# Mutating a minibinder against SpoVG

The binder covers a surface of strands, loops and a short stretch of helix on SpoVG, a putative bacterial septation protein.

Target sequence: MKITEVKIYPVEDGGRLKAYATMVFDDTFIIRDLKVIEGDKGFFISMPSRKRKDGSFRDIVHPLNSDTRSDIEKTIIEEYNRSAEGK

Starting sequence of the 90-residue minibinder: LRLTVEMSKEDEGVTMRFTLTFDGKTVAAENFNPARGKIPRKDLESHFNYNLGKFLFQLDEAGLGGFAKLVTEKAKSEFENFKKTVEFAQ

Predicted structure:
Amino acid sequence: MKITEVKIYPVEDGGRLKAYATMVFDDTFIIRDLKVIEGDKGFFISMPSRKRKDGSFRDIVHPLNSDTRSDIEKTIIEEYNRSAEGK
Amino acid sequence: LRLTVEMSKEDEGVTMRFTLTFDGKTVAAENFNPARGKIPRKDLESHFNYNLGKFLFQLDEAGLGGFAKLVTEKAKSEFENFKKTVEFAQ
């Protein structure tokens, strides 16, 4: 499974929330509502989540291993940086 | 203020649950990561770092970002203890 497209939708004045993102796998499957978040240790990518009946949040899309999470983060953050520089 | 950080490894995967209640306001998150059998150390660490970061963001959105240091210290301490109970693949 290969990331074939990333789109960045910047957020102004969102505090730690810097952008929304979409990610396409193999030109055939899209994930929406990813978030570029400025955390204490740099940027990370928050996965789409849903609020449960008990009020807690739970991710509905997520990587199963560290290599996949790292690949997603690197790819999206690089595109975020390019989008910010190209403005 | 009530802060709980709970982590468990069962045969089917890893659950990480964070809850903070302050002045009647509660922020909570719980994620499950499937992992049959032994989990690689780097995968468990990746899951923890992600869940902590996301919970800290949720705290900030709720106006409770002032607790970030306390939550981080508690979470890291609990994670170190949790890792001692986990049999790692690598």

All structures and outcomes here come from computational prediction of the interface, not from measurement. Each round mutates the parent sequence, meaning the best binder so far.

## Round 1: D43E+F57M

Binder D43 touches target N65 and hydrogen-bonds to S66, while binder F57 rests against target R16, L17 and I37. True or false: D43E+F57M would outperform the parent sequence?

False; predicted binding is far worse. No reliable complex emerges, so the two mutations' effects cannot be separated.

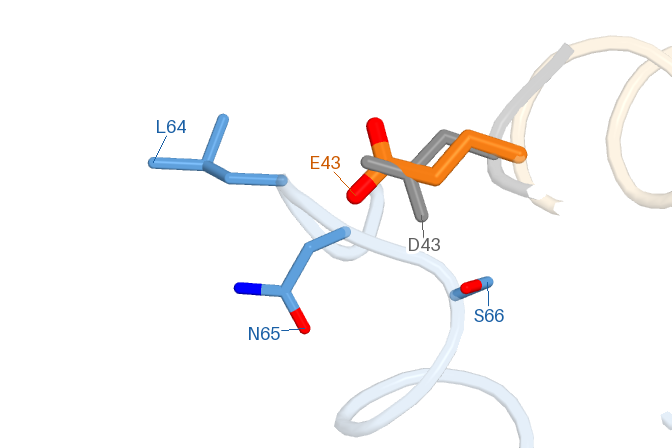
D43E beside target N65 and S66, with the old side chain gray, the new one orange and target residues blue. Throughout, dashed lines are the polar contacts of just the one model drawn; the description keeps to bonds found in a majority of the models.

## Round 2: A29Y+D43S

Binder A29 grazes target S56 and F57, and binder D43 hydrogen-bonds to target S66. Would A29Y+D43S bind more weakly or more strongly?

More weakly, the prediction says. Y29 gains contact with target F57 and a hydrogen bond to D59, but S43 loses the bonds to target S66, which may matter more.

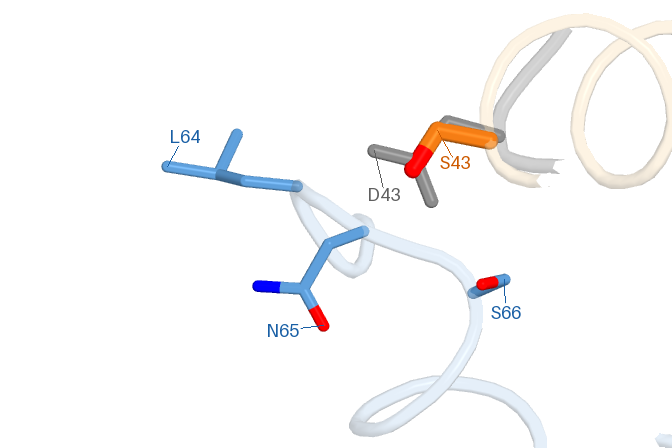
D43S beside target L64, N65 and S66.

## Round 3: Y50Q+F57D

Binder Y50 nestles among target F44, S46, M47, D59 and R69; binder F57 covers target R16, L17 and I37. Is it true that Y50Q+F57D and the parent sequence bind about equally?

No; the variant is predicted to bind far worse, with no dependable placement. Replacing both rings with polar groups probably sacrifices hydrophobic packing.

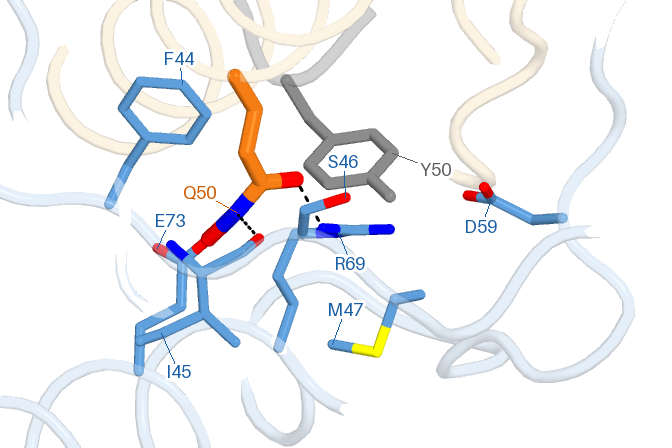
Y50Q among target F44, M47, D59 and R69.

## Round 4: K42M+K54A

Binder K42 and K54 form salt bridges with target D67 and D59, respectively. K54 also hydrogen-bonds to target S46 and the M47 backbone. Which way does K42M+K54A shift affinity?

Sharply downward, by prediction. The binder's position becomes uncertain, plausibly because neither replacement can pair with an aspartate.

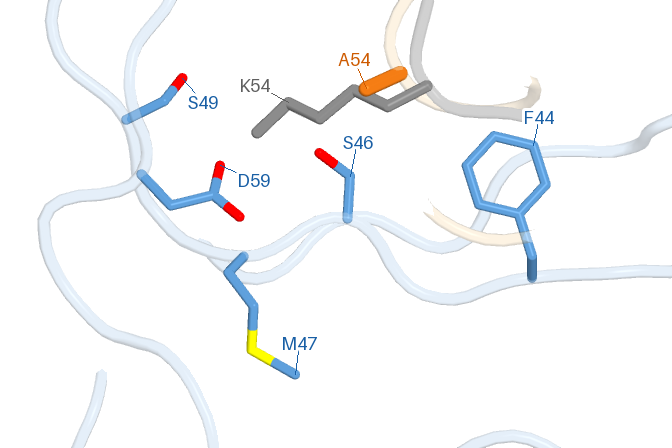
K54A near target S46, M47 and D59.

## Round 5: E30V+P34K

Binder E30 shares a backbone hydrogen bond with target F57, and binder P34 touches target L64. True or false: E30V+P34K would beat the parent sequence?

False; it is expected to underperform. Both contacts fade, and binder A29 replaces A28 in pairing with target F57, suggesting that the binder's strand slips.

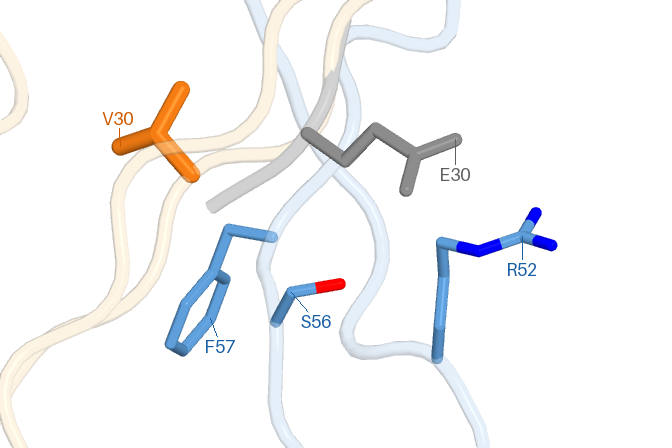
E30V near target R52, S56 and F57.

## Round 6: D43H+K54W

Binder D43 bonds to target S66, and binder K54 to target S46, M47 and D59. Would D43H+K54W make binding weaker or stronger?

Much weaker in the prediction, which yields no trustworthy complex. Bulky rings probably substitute poorly for these charged groups.

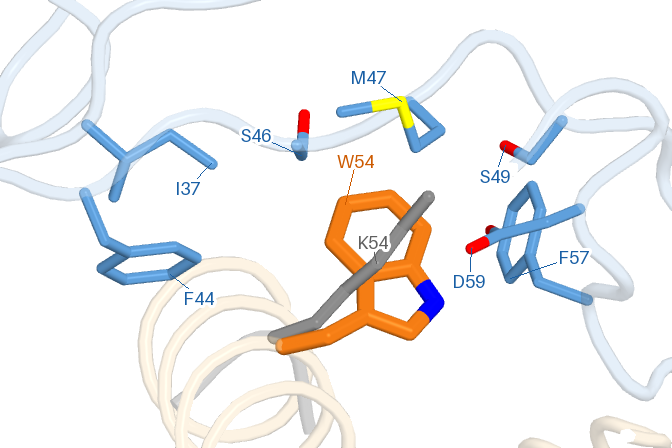
K54W near target I37, S46, M47 and D59.

## Round 7: K9L+A28S

Binder K9 has no lasting target contact; binder A28 touches target S56 and pairs with the target F57 backbone. Is it true that K9L+A28S binds about as well as the parent sequence?

Yes, they are predicted to be about equal. L9 stays unengaged and S28 keeps both contacts, as suits an interaction made largely through the backbone.

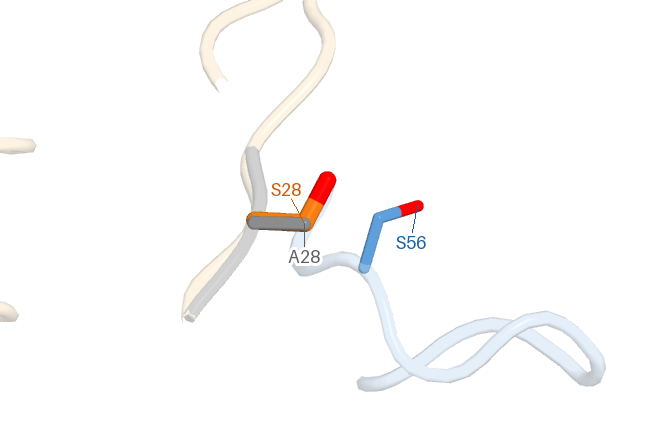
A28S beside target S56.

## Round 8: N31K+K76Q

Binder N31 hydrogen-bonds to the target D59 backbone, while binder K76 lies near the like-charged target K41. In which direction does N31K+K76Q move affinity?

Predicted affinity drops steeply. Q76 makes no stable contact, and K31 gains a salt bridge with target D59. However, the bonds from binder positions 30 and 31 to the target backbone vanish, suggesting disrupted strand pairing.

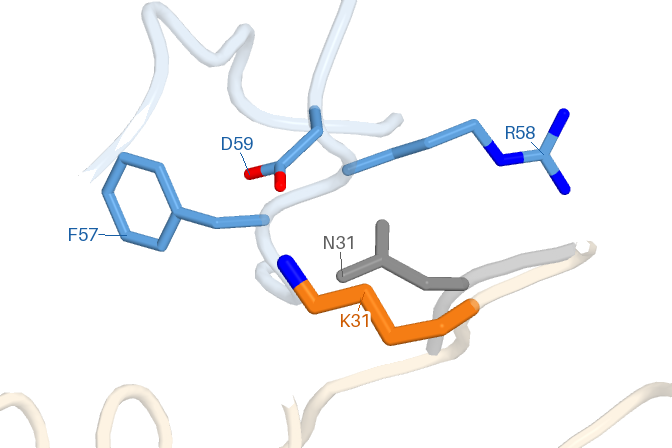
N31K beside target F57, R58 and D59.

## Round 9: N31H+D43L

Binder N31 and D43 hydrogen-bond to target D59 and S66, respectively. True or false: N31H+D43L would outperform the parent sequence?

False; computed binding is far worse, with no settled arrangement. Leucine's side chain cannot hydrogen-bond and histidine may fit poorly, so either could contribute.

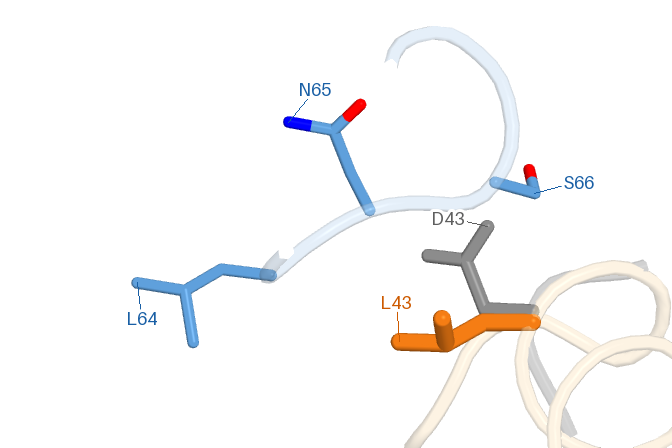
D43L beside target L64, N65 and S66.

## Round 10: N33L+G53N

Binder N33, on the third strand, skims target H62, P63 and L64; binder G53, on the first helix, hardly reaches target F44. Would N33L+G53N bind more weakly or more strongly?

More strongly, by prediction, and it becomes the parent sequence. L33 settles against target L64 and N53 against target F44, so either or both may improve packing.

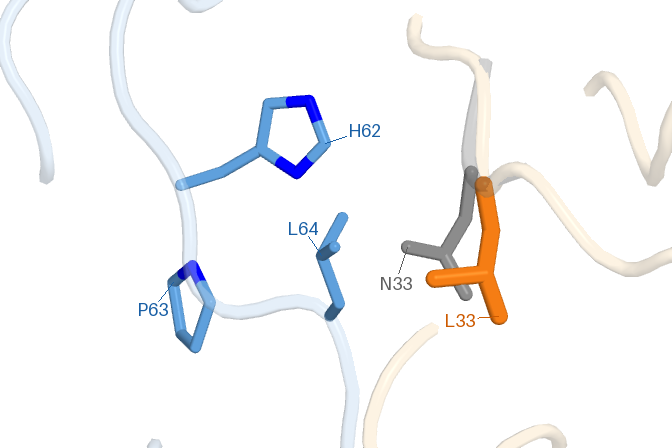
N33L beside target H62, P63 and L64.

## Round 11: N31K+D43S

Binder N31 still bonds to the target D59 backbone, and binder D43 to target S66. Is it true that N31K+D43S roughly matches the parent sequence?

No; modelled binding is far worse and the placement unreliable. Both hydrogen-bonding sites are probably disturbed.

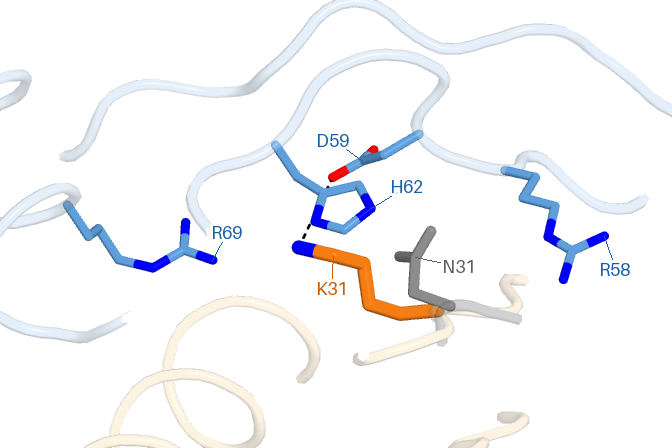
N31K near target R58, D59, H62 and R69.

## Round 12: K42R+Y50F

Binder K42 touches target S66 and pairs with D67; binder Y50 hydrogen-bonds to target D59 and the M47 backbone. Which way does K42R+Y50F shift affinity?

Far downward in the prediction, leaving no credible complex. Arginine preserves the charge, so the missing tyrosine hydroxyl is the likelier cause.

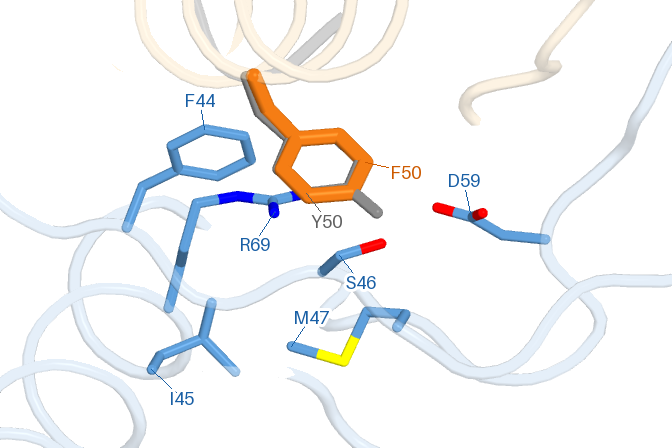
Y50F among target F44, M47, D59 and R69.

## Round 13: Y50L+Q58R

Binder Y50 sits against target F44, M47, D59 and R69, while binder Q58 brushes target F57. True or false: Y50L+Q58R would beat the parent sequence?

False; it is predicted to fall far short, without a reliable docking position. Leucine lacks tyrosine's ring and hydroxyl, though the arginine may also contribute.

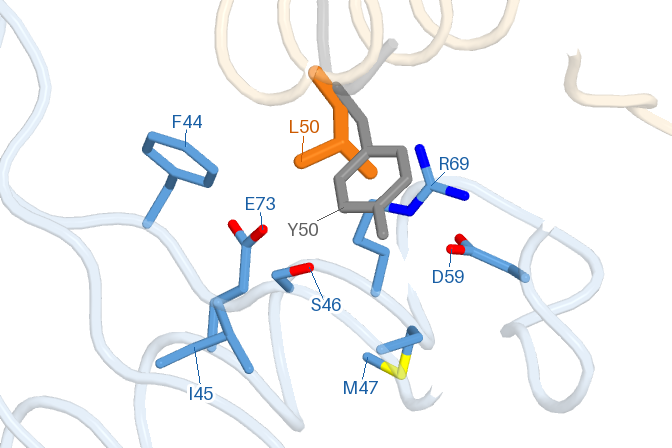
Y50L among target F44, M47, D59 and R69.

## Round 14: E30F+K54W

Binder E30 forms a salt bridge with target R52, and binder K54 bonds to target S46, M47 and D59. Would E30F+K54W make binding weaker or stronger?

Much weaker, as modelled. F30 keeps its backbone bond and meets target R58, while W54 touches target I37, S46 and F57. This packing apparently cannot repay the lost polar bonds.

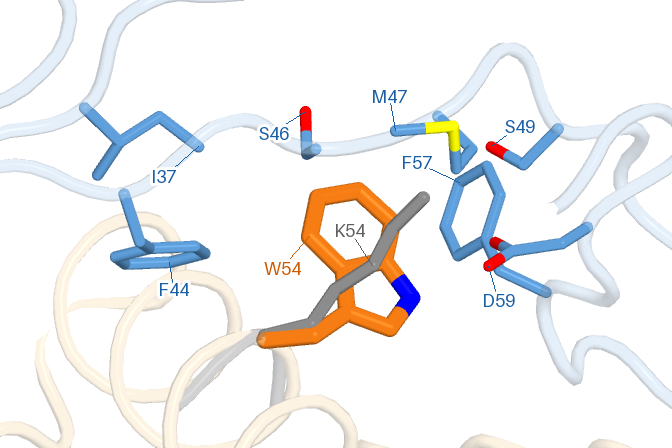
K54W among target I37, S46, F57 and D59.

## Round 15: Q58L+S77R

Binder Q58 only brushes target F57, and binder S77, on the second helix, has no lasting target contact. Is it true that Q58L+S77R ties with the parent sequence?

No; it is predicted to bind better and becomes the parent sequence. L58 presses against target F57, and binder K54 gains a hydrogen bond to target S49. R77 stays unengaged, making leucine's hydrophobic contact the likelier explanation.

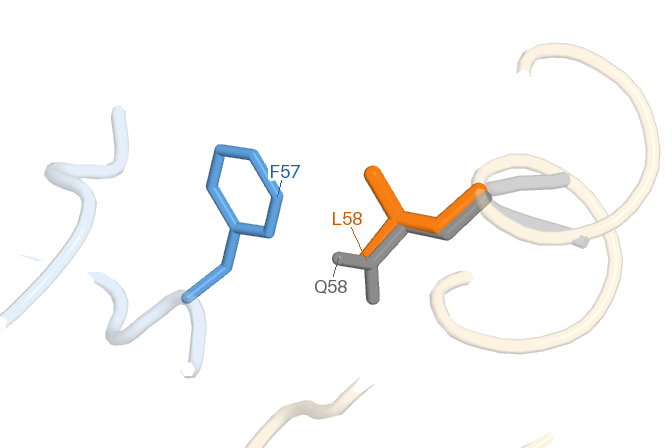
Q58L beside target F57.

## Round 16: A29L+D43E

Binder A29 grazes target S56 and F57; binder D43 touches target N65 and bonds to S66. In which direction does A29L+D43E move affinity?

Predicted affinity rises, and both mutations are carried forward. L29 meets target F57, while E43 keeps the bonds to target S66 and adds packing there; either may help. Since glutamate works here, F57M looks the likelier cause of the loss in round 1.

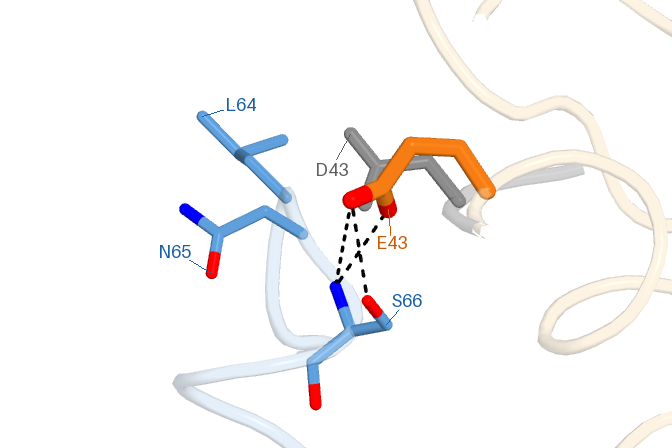
D43E beside target L64, N65 and S66.

## Round 17: E43D+D60Y

Binder E43 engages target N65 and S66, and binder D60 rests on target R16. True or false: E43D+D60Y would outperform the parent sequence?

False; they are predicted to tie, and the parent sequence stays. D43 retains the bonds to target S66, while Y60 touches target R16 and hydrogen-bonds to D40. The effects may be small or may cancel.

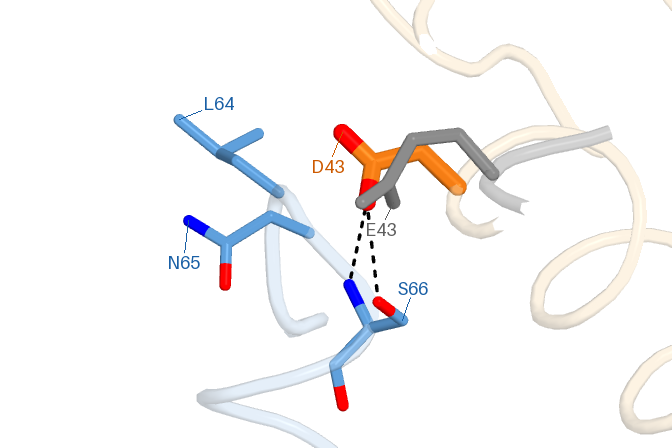
E43D beside target L64, N65 and S66.

## Round 18: Y50W+K54T

Binder Y50 and K54 both bond to target M47 and D59, and K54 also to target S46 and S49. Would Y50W+K54T bind more weakly or more strongly?

Far more weakly, the prediction says. W50 still lies against target F44, M47 and R69, but T54 scarcely reaches the target. Losing the polar bonds at both positions probably explains the drop.

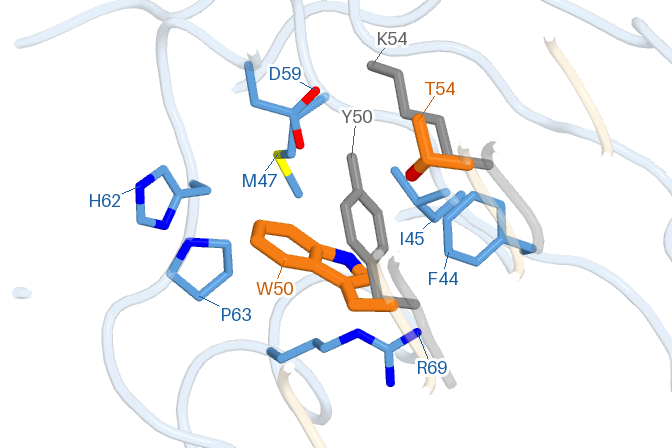
Y50W+K54T near target F44, M47, D59 and R69.

## Round 19: K42R+D60E

Binder K42 pairs with target D67, and binder D60 touches target R16. Is it true that K42R+D60E and the parent sequence bind about equally?

Yes, by prediction, so the parent sequence stays. R42 keeps the salt bridge, and E60 adds one to target R16 without evident benefit. This tolerance of arginine points again to Y50F in round 12.

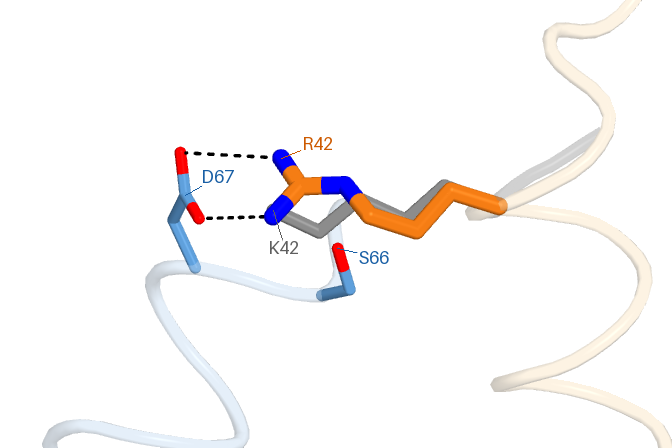
K42R beside target S66 and D67.

## What does this target want from a binder?

The best design carries A29L+N33L+D43E+G53N+Q58L+S77R and is predicted to bind far better than the start.

Final sequence: LRLTVEMSKEDEGVTMRFTLTFDGKTVALENFLPARGKIPRKELESHFNYNLNKFLFLLDEAGLGGFAKLVTEKAKREFENFKKTVEFAQ

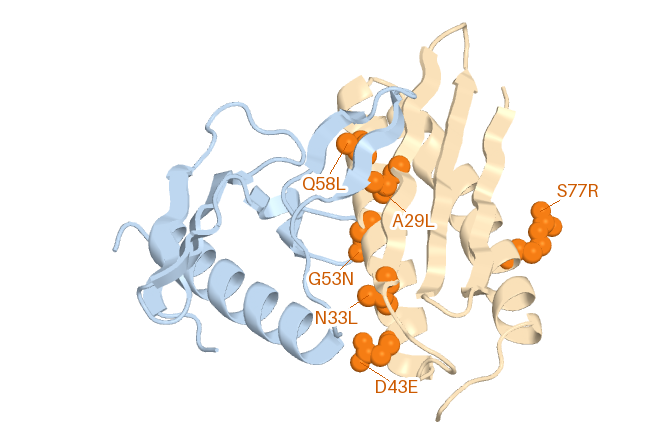
The final complex, with the target pale blue, the binder pale orange and side chains that differ from the start as orange spheres.

The predictions favor binder Y50 and K54, both bonding to target D59 and the M47 backbone. They also favor a binder strand paired with the target backbone through positions 28 and 30 and an asparagine at 31. Along the first helix, they prefer an acidic residue at 43 for target S66, a positive one at 42 for target D67, and phenylalanine at 57 over target L17 and I37.

Around this core, the better designs fill loose contacts, with leucines at binder 29 and 58 against target F57, leucine at 33 against target L64, and asparagine at 53 against target F44. Each arrives with a second mutation, so individual credit is uncertain.

The predictions argue against replacing binder N31, Y50, K54 or F57, removing the acid at 43, or trading the central polar bonds for bulk.